Q: What surface does this minibinder cover on its target, a putative phage repressor from Bacteroidota?

A: A patch of strands, loops and short helices, where hydrophobic side chains lie beside polar and charged ones. All structures and binding outcomes here are computed predictions, not assay measurements.

Q: The target sequence is: MLKGSDVVAEPSKDGTGIPLIPVEAMAGYFAGEQTVLLQECDRYVVPAFRNADFLIHVRGDSMIPHYYSGDMVACKMLSLTDIFFQWGKVYVINTDQGALIKKVEQGTTDESITLVSENEKYKPFEISRRGIYQIAIVIGVIRAE

The starting binder, our first baseline, is: QSLEDFSPEMVEKIRAFLDENPELYSEKSSSISRIFFLLMGVKELGYSMKQIRSVALLIKAEQ

This is the structural model for those sequences.
Amino acid sequence: MLKGSDVVAEPSKDGTGIPLIPVEAMAGYFAGEQTVLLQECDRYVVPAFRNADFLIHVRGDSMIPHYYSGDMVACKMLSLTDIFFQWGKVYVINTDQGALIKKVEQGTTDESITLVSENEKYKPFEISRRGIYQIAIVIGVIRAE
Amino acid sequence: QSLEDFSPEMVEKIRAFLDENPELYSEKSSSISRIFFLLMGVKELGYSMKQIRSVALLIKAEQ
């Protein structure tokens, strides 16, 4: 069970709850990994974020000090066709380069967005909205103390 | 297991979903892209990830 501050996430065994993206899927491998992908996701009951569509672990240090590697974030999937970006919020963005967890700011055009790491070691970069396959907004974090 | 093990309604809804999202389920899609495809299917169609995967693989096997 993961527990930080006021947020509780409890494992679920009955097929209910919010699926956690498997770590094997985060490795970025293609198609030959179907068996890994289609094994059951671990599921968690997260009362504070019941409207989340999935959980995913933060990997690496690009979002420190906002998120640390190993943090679990609760995410809500959004429609790309009518999305209204909340500038300065953190999103999970699936692209050709894999799934990214970044703060999103305005791009230089209406067809682009700027991806910002909280860790200043990593420089902001811009992507075309057409390069986004799916997008979700981070609505919460579950962090063990 | 065959497509006849699933309701015709489920099969046709998943087939339509595959037709609308060909890049996300192709054999060249990444592991994470396949999971996002399944999550979108759960959200839009209301079937389980396992059901959507099973039917989608059987549909692809017909091709």
């Amino acid at each position: 069970m993961l527990k930080g501050s006021d947020v509780v996430a409890e494992p679920s065994k009955d097929g209910t709850g919010i699926p956690l993206i498997p770590v094997e899927a985060m490795a970025g491998y293609f198609a030959g990994e179907q068996t890994v992908l289609l094994q059951e996701c671990d599921r968690y009951v997260v009362p504070a974020f019941r409207n989340a569509d999935f959980l995913i672990h933060v990997r690496g240090d690009s979002m420190i000090p906002h998120y640390y590697s190993g943090d679990m974030v609760a995410c809500k999937m959004l429609s790309l066709t009518d999305i209204f970006f909340q500038w300065g919020k953190v999103y999970v963005i699936n692209t050709d380069q894999g799934a990214l967890i970044k703060k999103v700011e305005q791009g230089t055009t209406d067809e682009s967005i700027t991806l910002v790491s909280e860790n200043e070691k990593y420089k902001p970069f811009e992507i075309s909205r057409r390069g986004i396959y799916q997008i979700a907004i981070v609505i919460g974090v579950i962090r063990a103390e | 297991q065959s497509l006849e093990d699933f309701s015709p309604e489920m099969v046709e809804k998943i087939r339509a979903f595959l037709d609308e999202n060909p890049e996300l389920y192709s054999e060249k899609s990444s592991s994470i892209s396949r999971i996002f495809f399944l999550l979108m299917g759960v959200k839009e169609l209301g079937y389980s990830m396992k059901q959507i995967r099973s039917v989608a693989l059987l549909i692809k096997a017909e091709q």

Mutations are always in the binder. Loop residue Lys28 grazes target Phe30. Will K28I let the binder engage the target more strongly?

A: No, far less strongly, by prediction. No reliable pose emerges, and so faint a contact doesn't explain the loss.

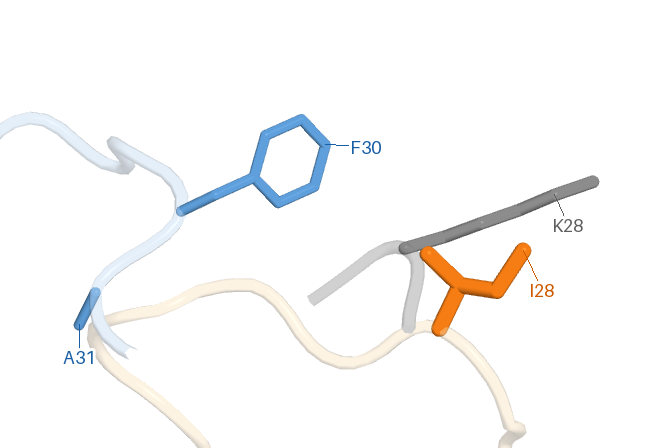
K28I near target Phe30 and Ala31, with the old side chain gray, the new one orange and target residues blue. In every panel, a dashed line is a polar contact in that particular model; the discussion ignores those that don't recur across predictions.

Q: In that loop, Glu27 brushes target Ala31, and Ser29 hydrogen-bonds to it backbone to backbone. Classify E27L with S29G as affinity-enhancing, affinity-reducing or neutral.

A: Strongly affinity-reducing in the prediction, with no dependable pose. Glycine may loosen the loop, but neither mutation is isolated.

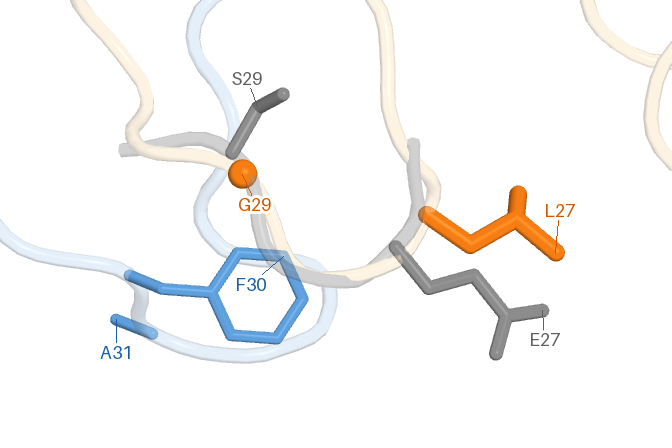
S29G and E27L near target Phe30 and Ala31.

Q: Next come E23R, R34E and L39M. Loop residue Glu23 has no steady contact; in the second helix, Arg34 grazes target Ala31 and Leu39 rests on target Phe54 and Met77. Would dropping this variant mean missing a better binder?

A: No, predicted binding falls sharply and the pose is uncertain. Either charge reversal or the altered packing could be responsible.

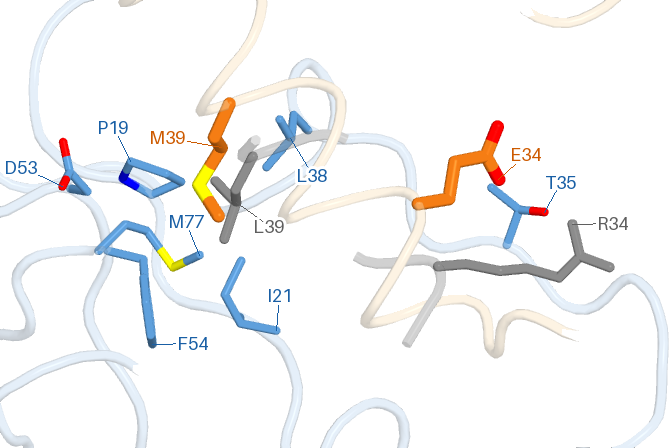
L39M and R34E amid target Ile21, Leu38, Phe54 and Met77.

Q: Second-helix Lys43 forms a salt bridge with target Asp53, close to the like charge of target Lys76. How does binding shift, if at all, with K43R?

A: It is predicted to shift far downward, leaving no reliable pose. Arginine keeps the charge, so its bulkier tip may fit poorly in this baseline.

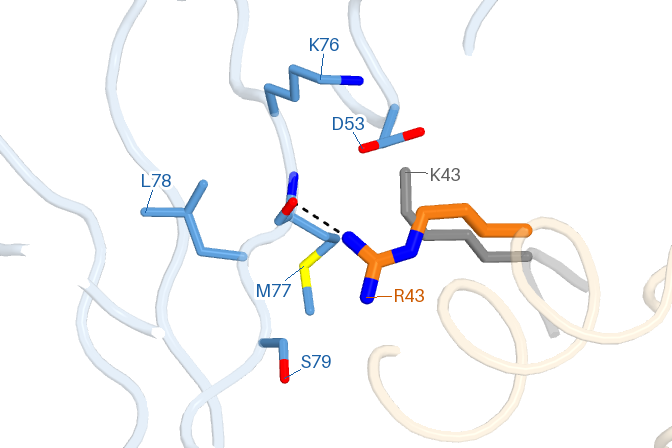
K43R near target Asp53, Lys76 and Met77.

Q: Evaluate S30D with K43E against the baseline. Loop residue Ser30 skims target Tyr29 and Phe30, while Lys43 pairs with target Asp53.

A: It probably underperforms by a wide margin, and the model cannot place it. Glu43 would likely repel target Asp53, though Asp30 may contribute.

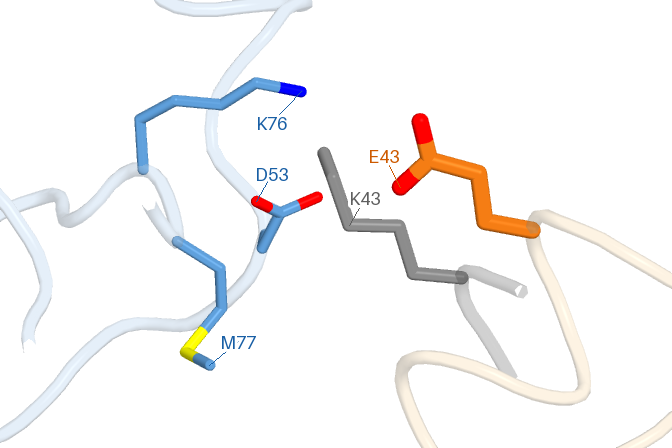
K43E near target Asp53, Lys76 and Met77.

Q: The binder's second-helix Leu38 leans on the target's own Leu38. Will L38I strengthen engagement?

A: No, predicted binding weakens. Ile38 keeps that contact, while binder Phe36 gains target Ile21 and binder Ile35 loses target Pro22. Branching near the backbone may shift how the helix sits.

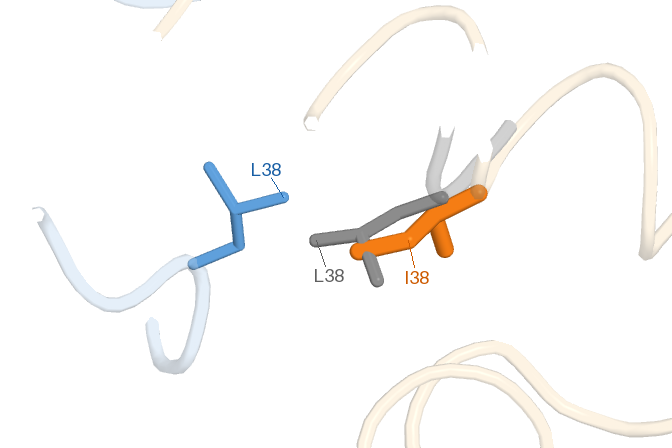
L38I beside target Leu38.

Q: Classify L24F, F36Y and R53Y together. Loop residue Leu24 touches target Tyr133, second-helix Phe36 nestles among target Phe54, Met77, Asn94 and Gln134, and third-helix Arg53 has no steady partner.

A: Heavily affinity-reducing, as modelled, without a trustworthy pose. Tyrosine's hydroxyl may be hard to bury at binder position 36, but the other mutations could also matter.

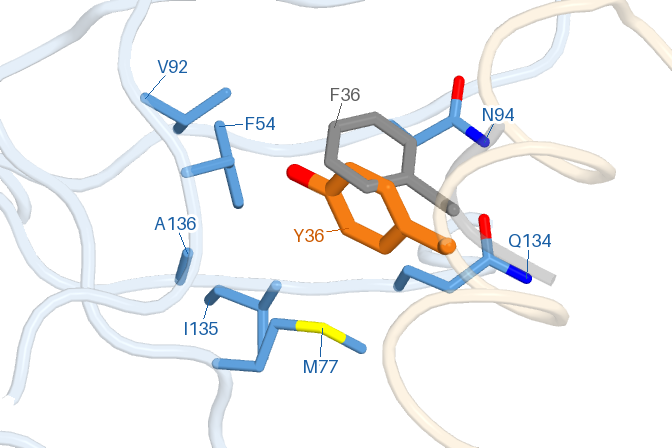
F36Y among target Phe54, Met77, Asn94 and Gln134.

Q: Ser29 has its backbone bond to target Ala31, and Arg53 lacks a partner. If I drop S29V with R53E, do I miss a better binder?

A: Yes, it is predicted to bind better and becomes the baseline. Val29 only grazes target Ala31, but Glu53 lies against target Leu37, Leu38 and Gln39, hydrogen-bonding to the backbone of the last two and to the Gln39 side chain. A carboxylate plausibly suits the backbone NH groups at this helix's start. Binder Ser33 also gains a backbone hydrogen bond with target Gln134, and binder Phe36 reaches target Ile21.

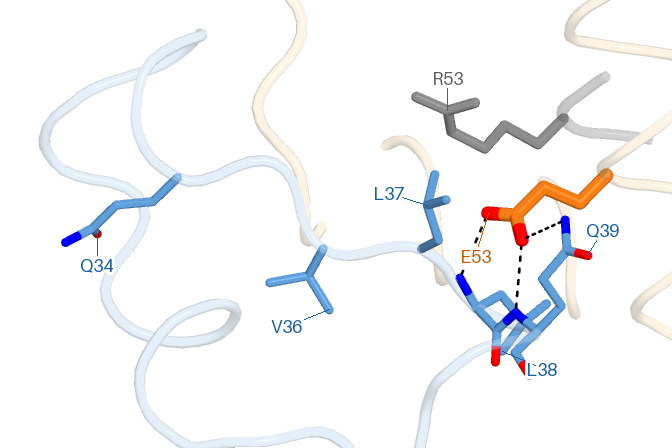
R53E beside target Leu37, Leu38 and Gln39.

Q: How does binding shift with S31N and F36S? Second-helix Ser31 brushes target Thr35 and Val36, while Phe36 contacts target Ile21, Phe54, Met77, Asn94 and Gln134.

A: Steeply downward in the prediction, with no settled pose. Serine probably leaves the ring's space empty, though Asn31 may share the blame.

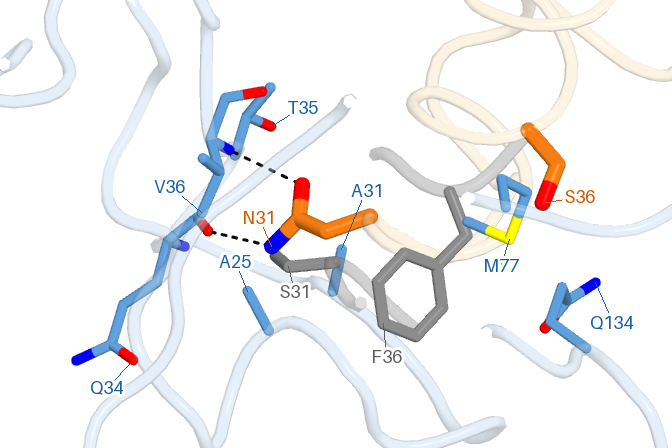
F36S and S31N near target Thr35, Val36, Met77 and Gln134.

Q: Loop residue Glu23 has no steady target contact. Evaluate E23D.

A: It probably outperforms the baseline, and it is carried forward. Asp23 has no steady contact either, so the interface doesn't explain the predicted gain.

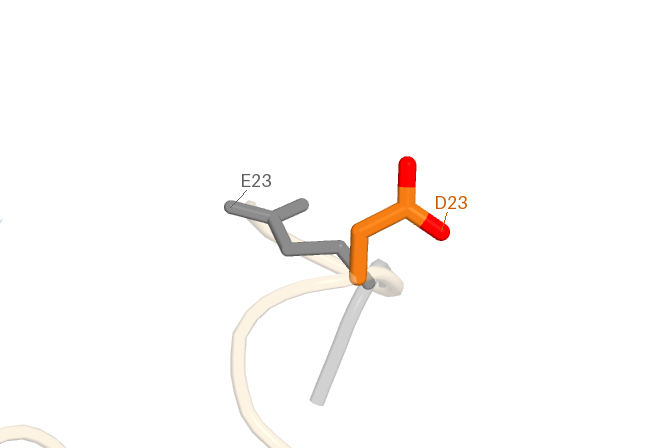
E23D, with no target residue close enough to draw.

Q: Second-helix Phe37 grazes target Gln134, Leu39 sits on target Leu38 and Phe54, and Glu53 bonds to target Leu38 and Gln39. Will F37I, L39D and E53Y tighten binding?

A: No, it is expected to be much weaker, and no clear pose forms. Asp39 would put a charge against hydrophobic side chains and Tyr53 lacks the carboxylate, but their effects can't be separated from Ile37's.

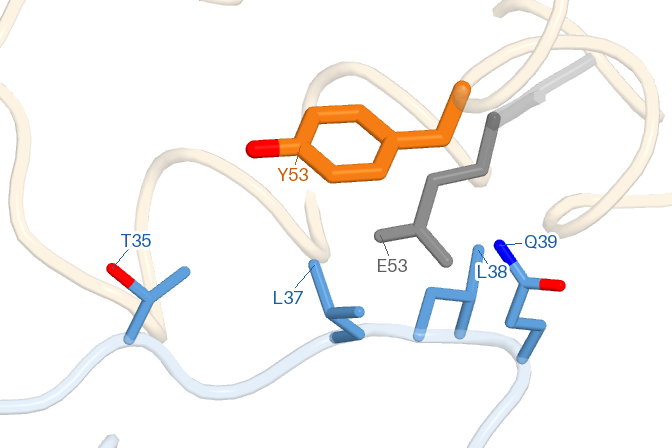
E53Y, overlaid on the baseline's pose, near target Leu37, Leu38 and Gln39.

Q: Classify L39I alone, again replacing the leucine against target Leu38 and Phe54.

A: Markedly affinity-reducing, by prediction. Ile39 keeps target Phe54 but trades Leu38 for Pro19. Binder Ile35 loses target Ile21, binder Met49 loses target Arg43, and binder Glu53 loses its bond to the target Gln39 backbone. In this setting, the new shape seems to unsettle neighbouring contacts.

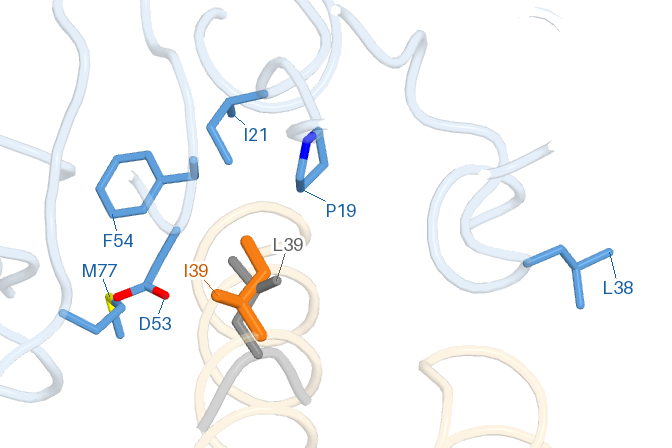
L39I among target Pro19, Ile21, Leu38 and Phe54.

Q: E53R replaces the glutamate bonded to target Leu38 and Gln39. Would skipping it cost me a better binder?

A: No, computed binding drops steeply and the pose becomes unreliable. Arginine cannot accept those hydrogen bonds. This lone reversal suggests that Glu53 is central to the earlier S29V and R53E gain.

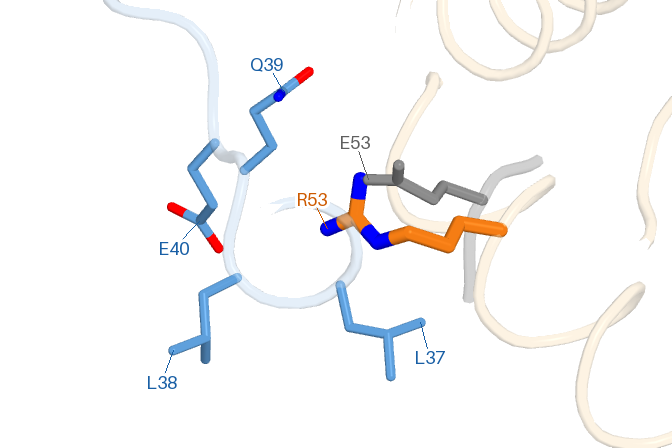
E53R near target Leu37, Leu38, Gln39 and Glu40.

Q: How does binding shift with I32G plus E53R? Second-helix Ile32 lies against target Ile21 and Met26, and Glu53 holds target Leu38 and Gln39.

A: Far downward, in the model, with no firm pose. Glycine removes a hydrophobic side chain, but E53R alone already does comparable harm.

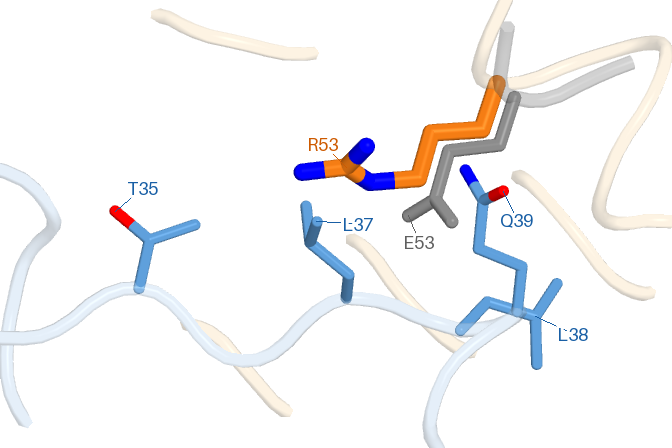
E53R, overlaid on the baseline's pose, near target Thr35, Leu37, Leu38 and Gln39.

Q: Ser30 now rests against target Gly28. Evaluate S30I.

A: It probably falls far short of the baseline, with no credible predicted pose. This loop position may have little room for a larger side chain.

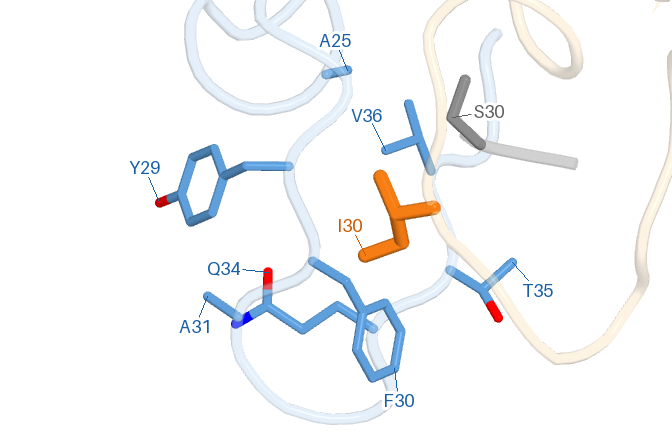
S30I near target Ala25, Tyr29, Phe30 and Ala31.

Q: Leu39 contacts target Leu38 and Phe54, and Glu53 bonds to target Leu38 and Gln39. Will L39K with E53R engage more strongly?

A: No, much less strongly, as predicted, and the pose is unresolved. Lysine's charge likely suits that hydrophobic spot poorly, but E53R could account for the loss by itself.

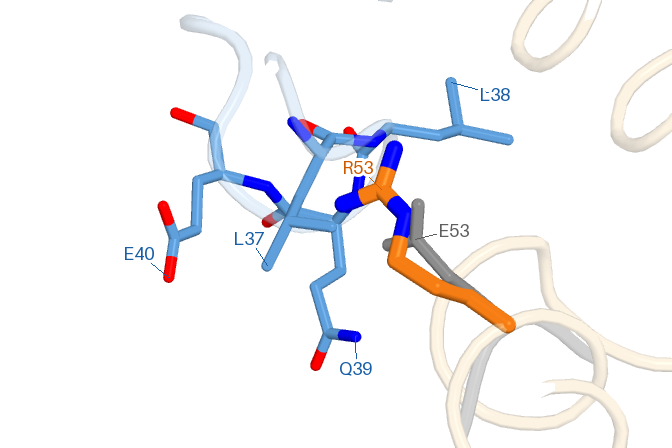
E53R, overlaid on the baseline's pose, near target Leu37, Leu38, Gln39 and Glu40.

Q: Classify L39I, K43R and I52V together. Leu39 touches target Leu38 and Phe54, Lys43 touches target Met77 and pairs with Asp53, and third-helix Ile52 has no steady contact.

A: Affinity-enhancing in the prediction, making this the baseline. Ile39 keeps both contacts and adds target Asp53. Arg43 keeps the salt bridge and hydrogen-bonds to the target Met77 backbone, despite nearby Lys76. Val52 has no steady partner. L39I and K43R each lower predicted binding alone, the latter in the starting design, so their value seems to depend on context. Sitting a helical turn apart, they may accommodate each other, but no mutation earns sole credit.

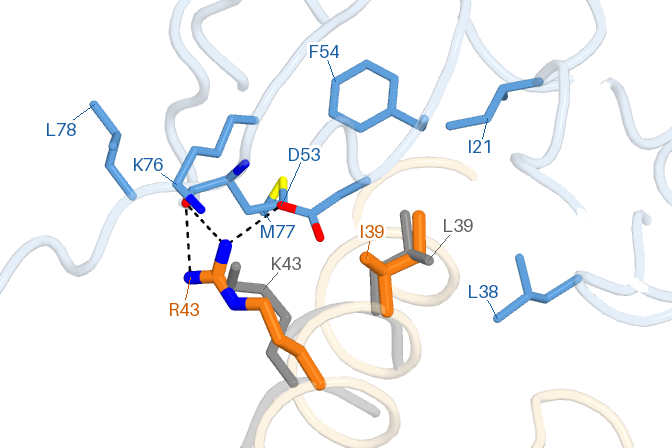
L39I and K43R among target Leu38, Asp53, Phe54, Lys76 and Met77.

Q: Lys28 makes a backbone hydrogen bond with target Tyr29, Ile32 contacts target Ile21 and Met26, and third-helix Met49 contacts target Pro19, Leu38 and Arg43. Would dropping K28E, I32G and M49P mean missing a better binder?

A: No, predicted binding declines greatly, without a convincing pose. Glycine and proline probably cost both packing and helix stability, and the charge reversal may add to that.

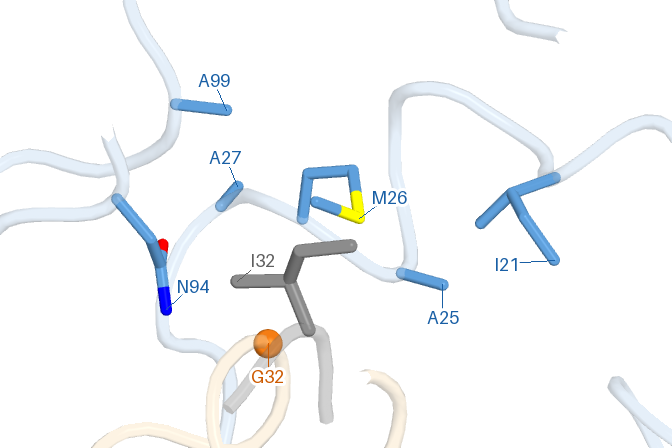
I32G near target Ile21, Ala25 and Met26.

Q: Which design comes out best?

A: The one carrying E23D, S29V, L39I, K43R, I52V and R53E, predicted to bind far better than the start, with a confidently modelled interface.

Its sequence is: QSLEDFSPEMVEKIRAFLDENPDLYSEKVSSISRIFFLIMGVRELGYSMKQVESVALLIKAEQ

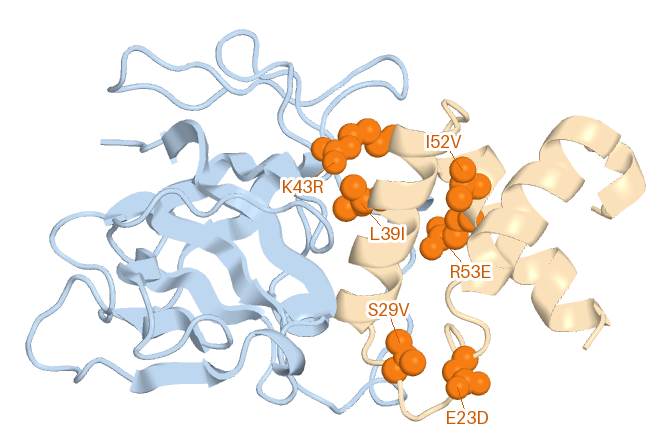
The final complex, with the target pale blue, the binder pale orange and side chains that differ from the start as orange spheres.

Q: What does this target want from a binder?

A: The predictions favor a hydrophobic helix face, with binder Ile32, Ile35, Phe36, Ile39 and Met40 covering target Ile21, Met26, Val36, Leu38, Phe54 and Met77, and binder Met49 adding packing from the next helix. Polar anchors surround it: binder Ser33 bonds to target Asn94 and Gln134, a positive side chain at 43 meets target Asp53, and, most clearly, glutamate at 53 bonds to target Leu38 and Gln39.

They disfavor arginine at binder position 53 and isoleucine at 28, 30 or 38. Variants that put charge at 39, make 43 acidic or shrink 32 or 36 also fare badly, though only combinations show this. Ile39 and Arg43 are favored together, alongside Val52, and shouldn't be assumed to help separately.